# Editing a nanobody against a MerR-type helix-turn-helix protein

The target is an HTH merR-type domain-containing protein from unclassified Planctomycetaceae.

Target sequence: MPQEPLLTTEQLAEALKIPETLIRSFRDQGLLPPVAASPEADSSEPRYMRSEVVRSLRQHPEAMDAIRQAMRQS

Starting nanobody, numbered sequentially along the chain: QVQLQESGGGLVQAGGSLRLSCAASGSLFSLNNLGWYRQAPGKLRELVAAITSTGNTKYADSVKGRFTISRDNAKNTVYLQMNSLKAEDTAVYYCNAMSFGDDLLEEYWGQGTQVTVSS

A model of the two together, with the target as the first chain:
């Protein structure tokens, strides 16, 4: 099984097809998993495992509702 | 493809109870957020209650303590038990299901069932 890449909030937005502003809101609300330790990454941006983000957000009904609302604003 | 069908709506006197059911055709176990929304005439559709695949729930403040959401994955069904009904609960109630995963984001709605609470 290949090791999962670590993603910035911008890369998460592309991968999950939801707005980056919403991902940053989830982070500010404490709904994202812990930032993956990454001394090799640029220190300006926290990074996450996509699979852990999905698992964390799926446990929060308020996050799912916010995603649903974002889908409807297209 | 998932299709959702609500049932259990109708006319009830204030203080009464109703239980809404939403049956899903297809695989419900892959859906990780199930919920009930409602829309009264002239108002926006609002969340009433939601439940995740792990059993975490959220309720609108206006229904806390009176409504209970539950799911029965063996029957592909989500329920809303509504107790102590008030006139302001009158609305069309919609079942919602959402699948959110690594490469999947899909949402499904039922056609709605009318709940009318008379005083």
């Amino acid at each position: 099984m290949p090791q999962e890449p670590l993603l910035t909030t911008e890369q998460l937005a592309e991968a999950l097809k939801i707005p980056e502003t919403l991902i940053r809101s989830f982070r500010d609300q404490g709904l994202l998993p812990p930032v993956a330790a990454s001394p090799e990454a640029d220190s300006s941006e926290p990074r996450y495992m996509r699979s852990e983000v999905v698992r964390s957000l799926r446990q929060h009904p308020e996050a799912m509702d916010a995603i649903r609302q974002a889908m409807r604003q297209s | 493809q998932v299709q959702l069908q609500e049932s259990g709506g109708g006319l009830v006197q204030a203080g009464g109870s109703l239980r809404l059911s939403c049956a899903a055709s297809g695989s419900l176990f892959s859906l990780n957020n199930l919920g009930w929304y409602r829309q009264a005439p002239g108002k926006l559709r609002e969340l009433v209650a939601a439940i995740t695949s792990t059993g975490n729930t959220k309720y609108a403040d206006s229904v806390k303590g009176r409504f209970t959401i539950s799911r029965d994955n063996a029957k592909n069904t989500v329920y809303l038990q509504m107790n102590s009904l008030k006139a302001e609960d009158t609305a069309v109630y919609y079942c919602n299901a959402m699948s959110f995963g690594d490469d999947l984001l899909e949402e499904y709605w039922g056609q709605g069932t009318q709940v009318t609470v008379s005083s």

All structures and outcomes here are computed predictions, and none has been tested experimentally.

## The CDR2 and CDR3 loops

Changing the nanobody's Asn56 to Glu, in CDR2, decreases predicted affinity. Asn56 hydrogen-bonds to the backbone of target Gln59, and glutamate, which cannot donate a hydrogen bond, may be unable to take over. The variant has no reliable modelled placement to confirm this. The starting design remains the current lead.

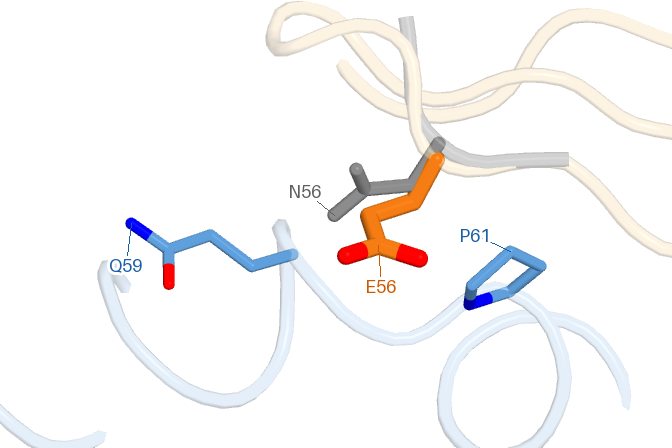
Asn56 to Glu near target Gln59 and Pro61, with the old side chain gray, the new one orange and target residues blue. In every panel, a dashed line is a polar contact in that particular model; the text goes by what most predictions agree on, which may be fewer bonds.

In CDR3, Asp102 to Glu decreases predicted affinity too. Asp102 only grazes target Ala15, Arg50, Ser51 and Val54. The edit keeps the charge, so the extra length may be the problem, but the predicted complex is too uncertain to show why.

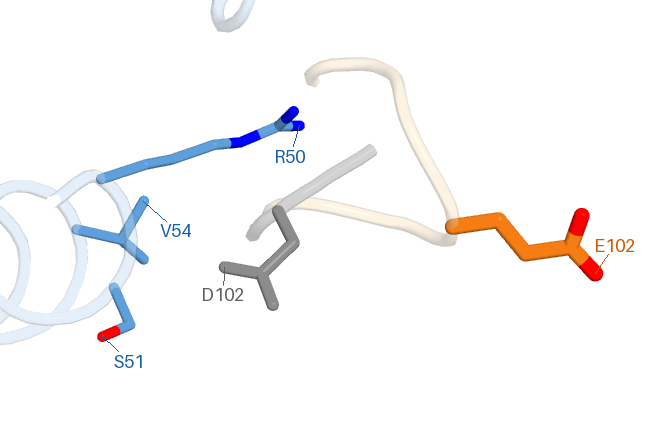
Asp102 to Glu, overlaid on the earlier design's pose beside target Arg50, Ser51 and Val54.

Pairing Met98 to Phe with Ser99 to Tyr, both in CDR3, increases predicted affinity. Met98 rests against target Met64 and Arg68, and Phe98 extends that contact along the helix to Ile67 and Met71, while binder Leu105 loses its contact with Ile67. Tyr99 brushes target Arg58, where serine had no consistent partner. A broad ring plausibly suits this largely hydrophobic helix face, although either edit could contribute. The variant becomes the current lead.

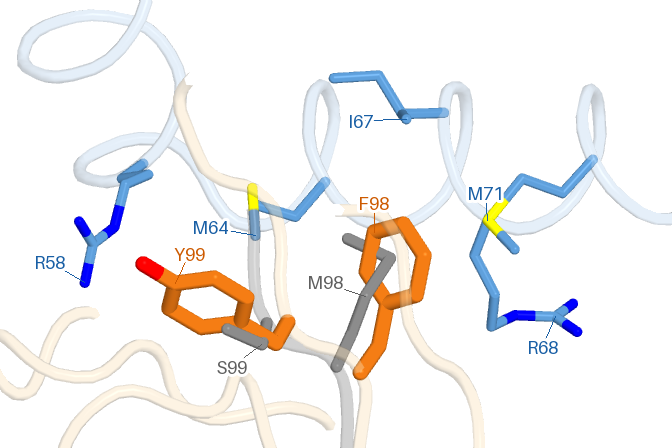
Met98 to Phe and Ser99 to Tyr, with target Arg58, Met64, Ile67, Arg68 and Met71.

## Around the target's Arg58

With Leu31 to Glu in CDR1, predicted affinity increases. Leucine makes no lasting contact with the target, whereas glutamate forms a salt bridge with target Arg58. The gain probably comes from giving an idle position a charge that complements its neighbor across the interface. Glu31 is carried forward.

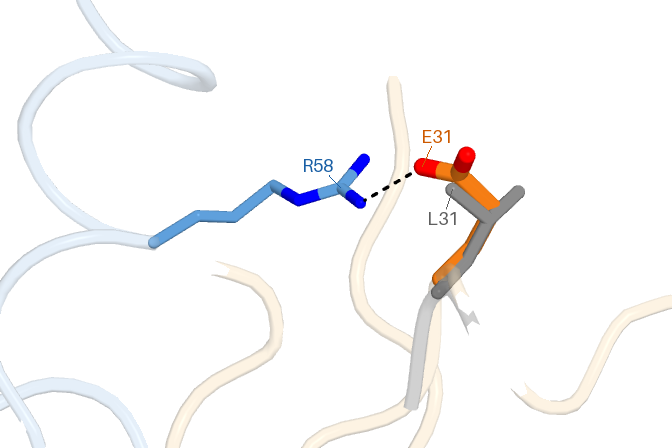
Leu31 to Glu beside target Arg58.

The next variant combines Thr57 to Ala in CDR2 with Tyr99 to Asp in CDR3, and predicted affinity decreases sharply. In the current lead, Thr57 lightly touches target Pro61, as Tyr99 does target Arg58. Such faint contacts do not explain so large a loss, and the variant cannot be placed reliably on the target. Both edits are dropped.

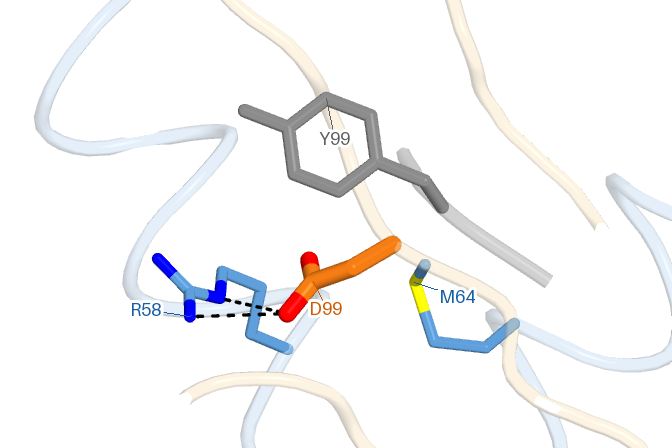
Tyr99 to Asp, shown with target Arg58 and Met64.

Predicted affinity decreases when Thr57 to Asp comes with Phe100 to Tyr in CDR3. Position 57 skims target Pro61 either way. Phe100 nestles among target Leu16, Val54, Leu57, Met64 and Ile67, but of these Tyr100 keeps only Met64 and Ile67, alongside a backbone hydrogen bond to target Arg58. A hydroxyl may fit poorly in this hydrophobic patch, though the pair leaves the cause open.

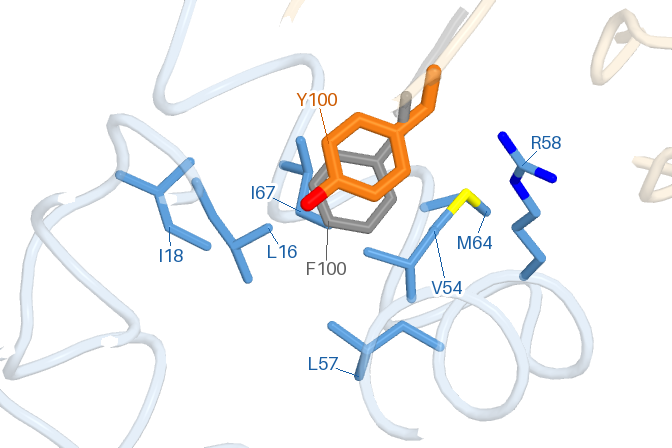
Phe100 to Tyr among target Leu16, Val54, Leu57, Arg58, Met64 and Ile67.

One step along CDR3, Gly101 to Asn brings a large decrease in predicted affinity. Glycine lies just within reach of target Leu16 and Val54, while asparagine finds no stable partner. Other contacts shift: binder Phe100 loses target Leu16 and Ile67, and binder Asn33 trades target Met64 for a hydrogen bond to the Arg58 backbone. Glycine's small size and flexibility may be what lets the loop seat Phe100.

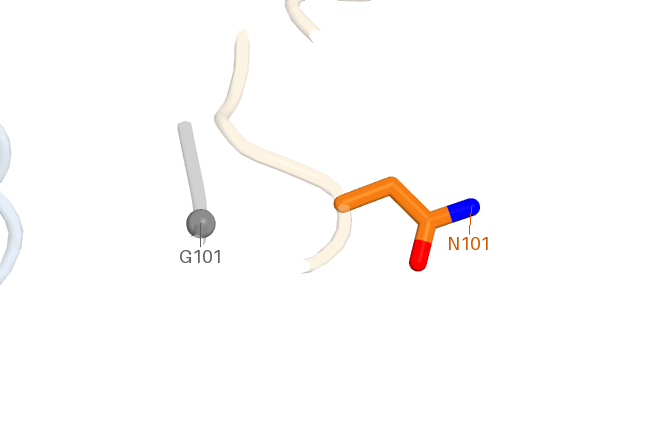
Gly101 to Asn, with the old binder overlaid on the new pose and no target residue near enough to draw.

## Along the helix from the target's Pro61 to Met71

Editing the binder's Lys58 to Leu, in CDR2, increases predicted affinity. Lysine contacts target Pro61, and leucine lies against both Pro61 and Glu62. Elsewhere, binder Phe98 gains contact with target Met64, and binder Asp102 forms a salt bridge with target Arg50. A compact nonpolar side chain seems to suit the proline ring and the carbon stem of the glutamate. This variant is now the current lead.

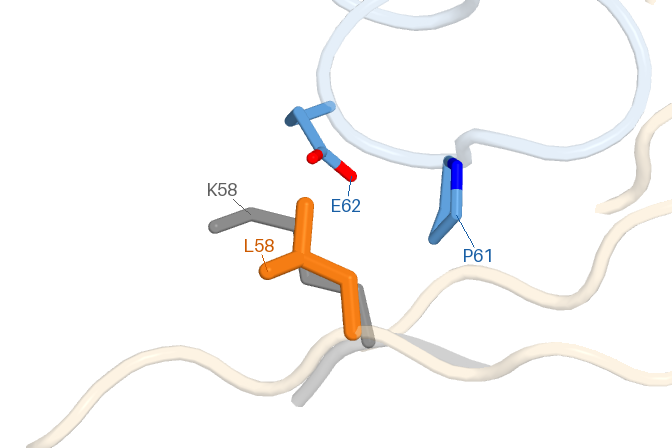
Lys58 to Leu against target Pro61 and Glu62.

Leu58 to Ile, together with Asn96 to Thr at the base of CDR3, decreases predicted affinity. Isoleucine keeps leucine's contacts with target Pro61 and Glu62. Thr96 presses against target Arg68 and hydrogen-bonds to it, where asparagine hardly reached, but the binder's framework residue Tyr37 loses both its hydrogen bond and its packing with that arginine. The exchange may be a poor one, or isoleucine's different branching may matter.

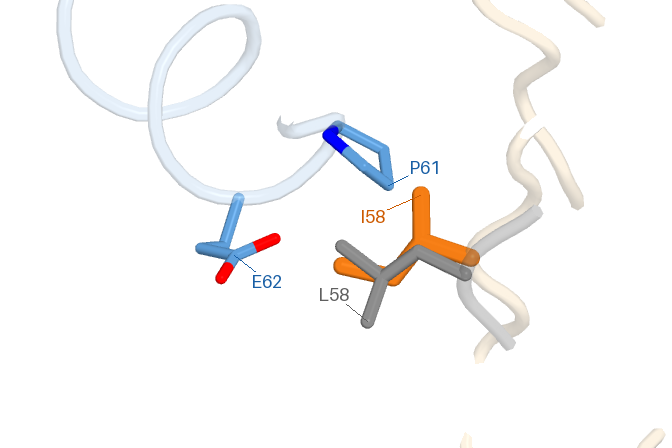
Leu58 to Ile next to target Pro61 and Glu62.

Predicted affinity is essentially unchanged by Leu105 to Ile in CDR3. Both side chains lean on target Met71, which suggests that this hydrophobic contact tolerates either shape. The current lead keeps Leu105.

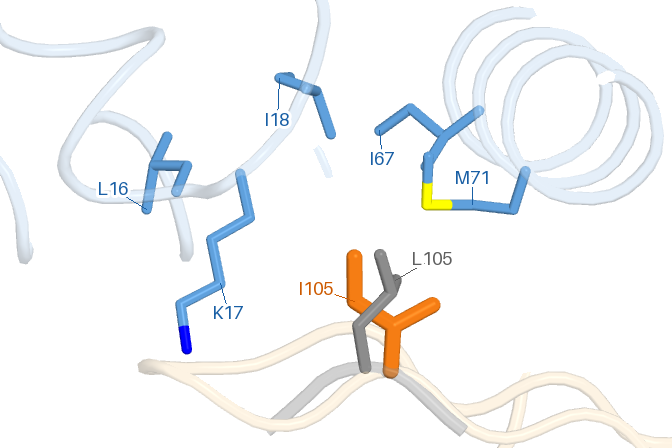
Leu105 to Ile, with target Leu16, Lys17, Ile18, Ile67 and Met71.

Turning Phe98 to Asn in CDR3 decreases predicted affinity. The ring covers target Met64, Ile67, Arg68 and Met71, while the small polar amide only grazes Met64 and Arg68. Binder Glu31 also loses its bonds to target Arg58, which binder Tyr99 now engages. This single edit supports the idea that the helix face favors a large hydrophobic partner at position 98.

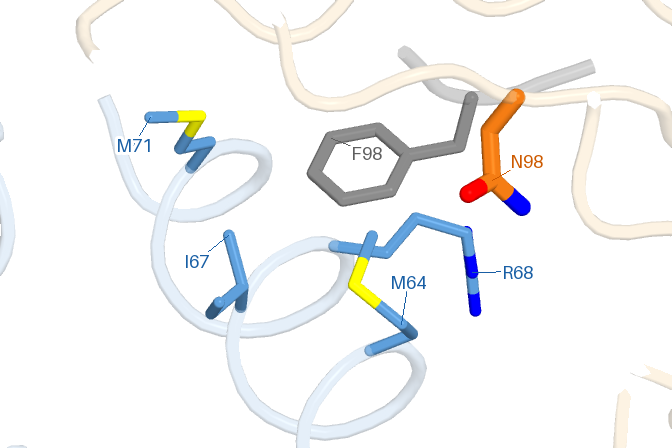
Phe98 to Asn opposite target Met64, Ile67, Arg68 and Met71.

## The stretch from the target's Arg50 to Gln59

A variant carrying Asn33 to Thr in CDR1 and Asp102 to Leu in CDR3 shows an increase in predicted affinity. Position 33 touches target Met64 before and after. Leu102 gives up aspartate's salt bridge and backbone hydrogen bond to target Arg50 and instead lies across Arg50, Ser51 and Val54. Binder Tyr99 gains a hydrogen bond to target Arg58 as Glu31 loses its backbone bond there, and binder Asp103 and Leu105 now reach target Lys17. A better-seated CDR3 may outweigh the lost charge pair, though Thr33 could share the credit. Both edits join the current lead.

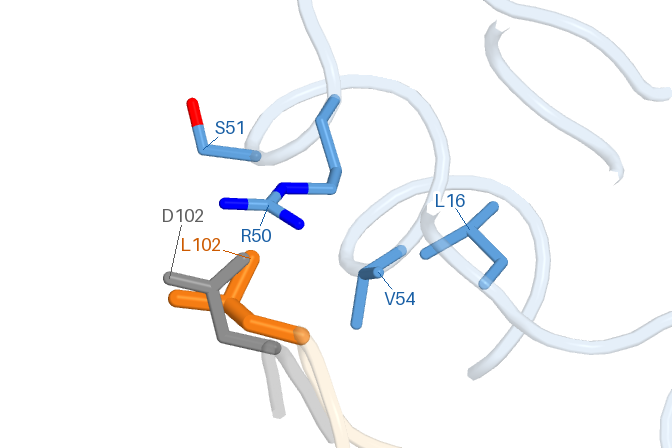
Asp102 to Leu beside target Leu16, Arg50, Ser51 and Val54.

Thr54 to Asp, in CDR2, leaves predicted affinity about the same. Threonine skims target Arg58 and Gln59. Aspartate sits more firmly against Gln59, but binder Glu31 loses its salt bridge to Arg58, so the effects may cancel. The edit is not kept.

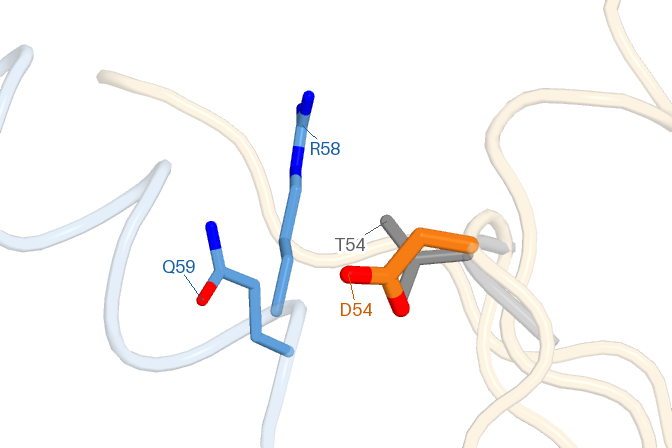
Thr54 to Asp near target Arg58 and Gln59.

## The surface around the target's Leu16 and Val54

Predicted affinity decreases steeply with Leu58 to Tyr in CDR2 plus Phe100 to Glu in CDR3. In the current lead, Leu58 covers target Pro61 and Glu62, and Phe100 occupies the hydrophobic patch around target Leu16, Val54 and Leu57. Burying a charge there is likely to be costly, but the variant yields no dependable structure, and the bulkier Tyr58 may also contribute.

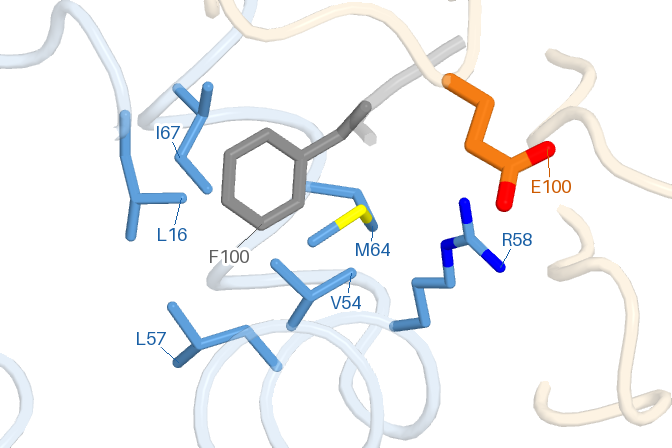
Phe100 to Glu, overlaid on the earlier design's pose among target Leu16, Val54, Leu57, Arg58, Met64 and Ile67.

Leu102 to Phe, in CDR3, decreases predicted affinity. Leucine lies across target Arg50, Ser51 and Val54, whereas phenylalanine holds no consistent contact. Hydrophobicity alone is apparently not enough here, and the rigid ring may be too large to settle in the same place.

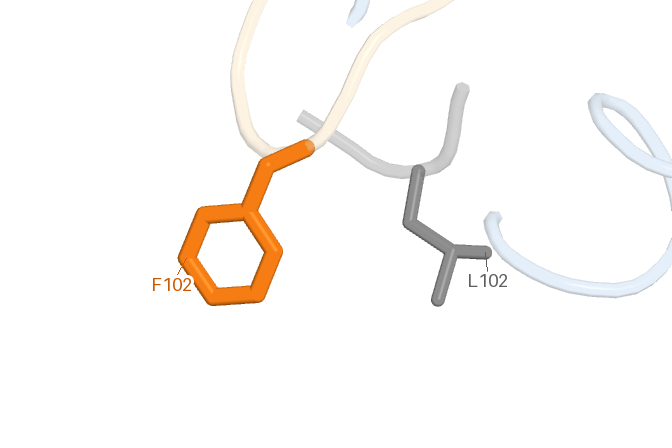
Leu102 to Phe, with the old binder overlaid on the new pose and no target residue within drawing range.

Combining Phe100 to Leu with Glu107 to Asp, both in CDR3, makes little difference to predicted affinity. Leu100 retains target Val54, Leu57 and Met64 and the backbone hydrogen bond to Arg58. It loses Leu16 and Ile67, although binder Leu105 picks up the latter. Asp107 still touches target Arg68 and Met71 but lacks glutamate's salt bridge to Arg68. A smaller nonpolar residue thus seems tolerable at position 100, at least in this pairing. The current lead stays as it is.

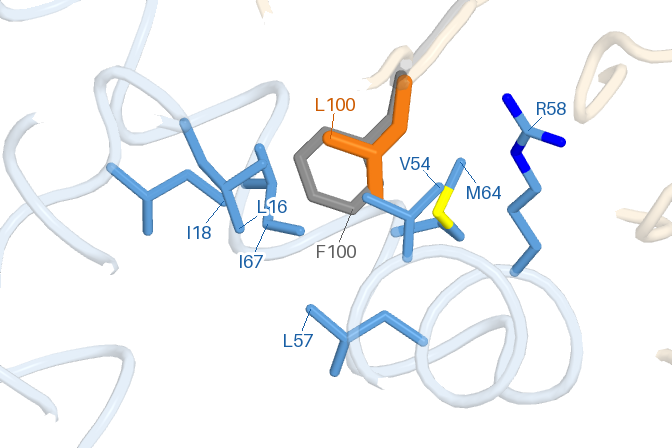
Phe100 to Leu among target Leu16, Val54, Leu57, Arg58, Met64 and Ile67.

On its own, Phe100 to Tyr decreases predicted affinity. Tyrosine hydrogen-bonds to the backbone of target Leu16 and keeps Val54, Met64 and Ile67, but loses the packing against Leu16 and Leu57 and the backbone bond to Arg58. Binder Tyr99 also loses its hydrogen bond to target Arg58, and Asp103 and Leu105 let go of target Lys17. Accommodating the hydroxyl appears to unsettle the loop by more than the new bond repays.

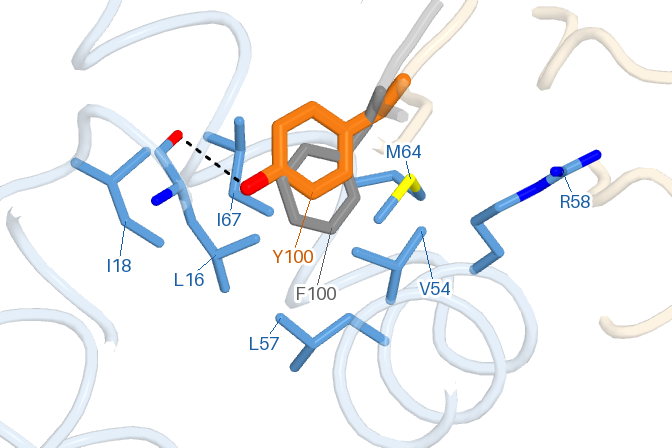
Phe100 to Tyr, with target Leu16, Ile18, Val54, Leu57, Arg58, Met64 and Ile67.

## What this target wants from a binder

The best design carries Leu31 to Glu, Asn33 to Thr, Lys58 to Leu, Met98 to Phe, Ser99 to Tyr and Asp102 to Leu. Its predicted affinity is far higher than the starting nanobody's, and its interface is modelled with confidence.

Final sequence: QVQLQESGGGLVQAGGSLRLSCAASGSLFSENTLGWYRQAPGKLRELVAAITSTGNTLYADSVKGRFTISRDNAKNTVYLQMNSLKAEDTAVYYCNAFYFGLDLLEEYWGQGTQVTVSS

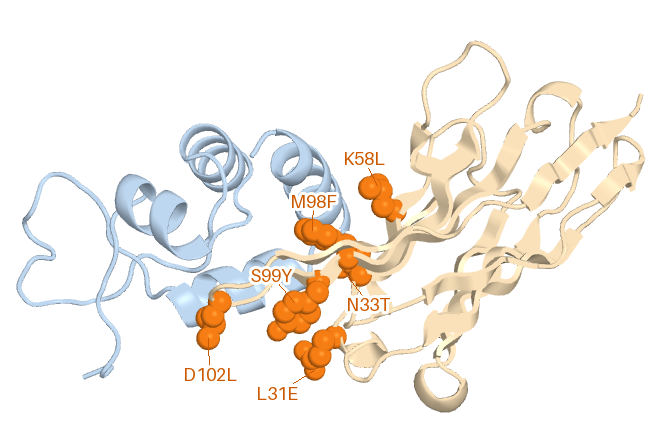
The final complex, with the target pale blue, the binder pale orange and side chains that differ from the start as orange spheres.

The predictions favor a hydrophobic center supplied by CDR3. Binder position 98 does best with a large nonpolar side chain, phenylalanine, against the target helix from Met64 to Met71. Position 100 suits phenylalanine, or possibly leucine, in the patch around target Val54, Leu57 and Met64. Glycine is preferred at 101, the best design has leucine at 102, and either leucine or isoleucine serves at 105.

Around that center, the predictions favor leucine at binder position 58 against target Pro61, and polar partners for the target's arginines: Glu31 and Tyr99 for Arg58, and Tyr37 and an acidic residue at 107 for Arg68. Binder Asn56 adds a hydrogen bond to the target backbone.

The edits to avoid, by these predictions, put polar side chains at 98 or 100, asparagine at 101, glutamate at 56, or glutamate or phenylalanine at 102. Ala57 with Asp99 also fares badly. A new hydrogen bond is worth judging by what it displaces, since several variants gain one and still lose predicted affinity.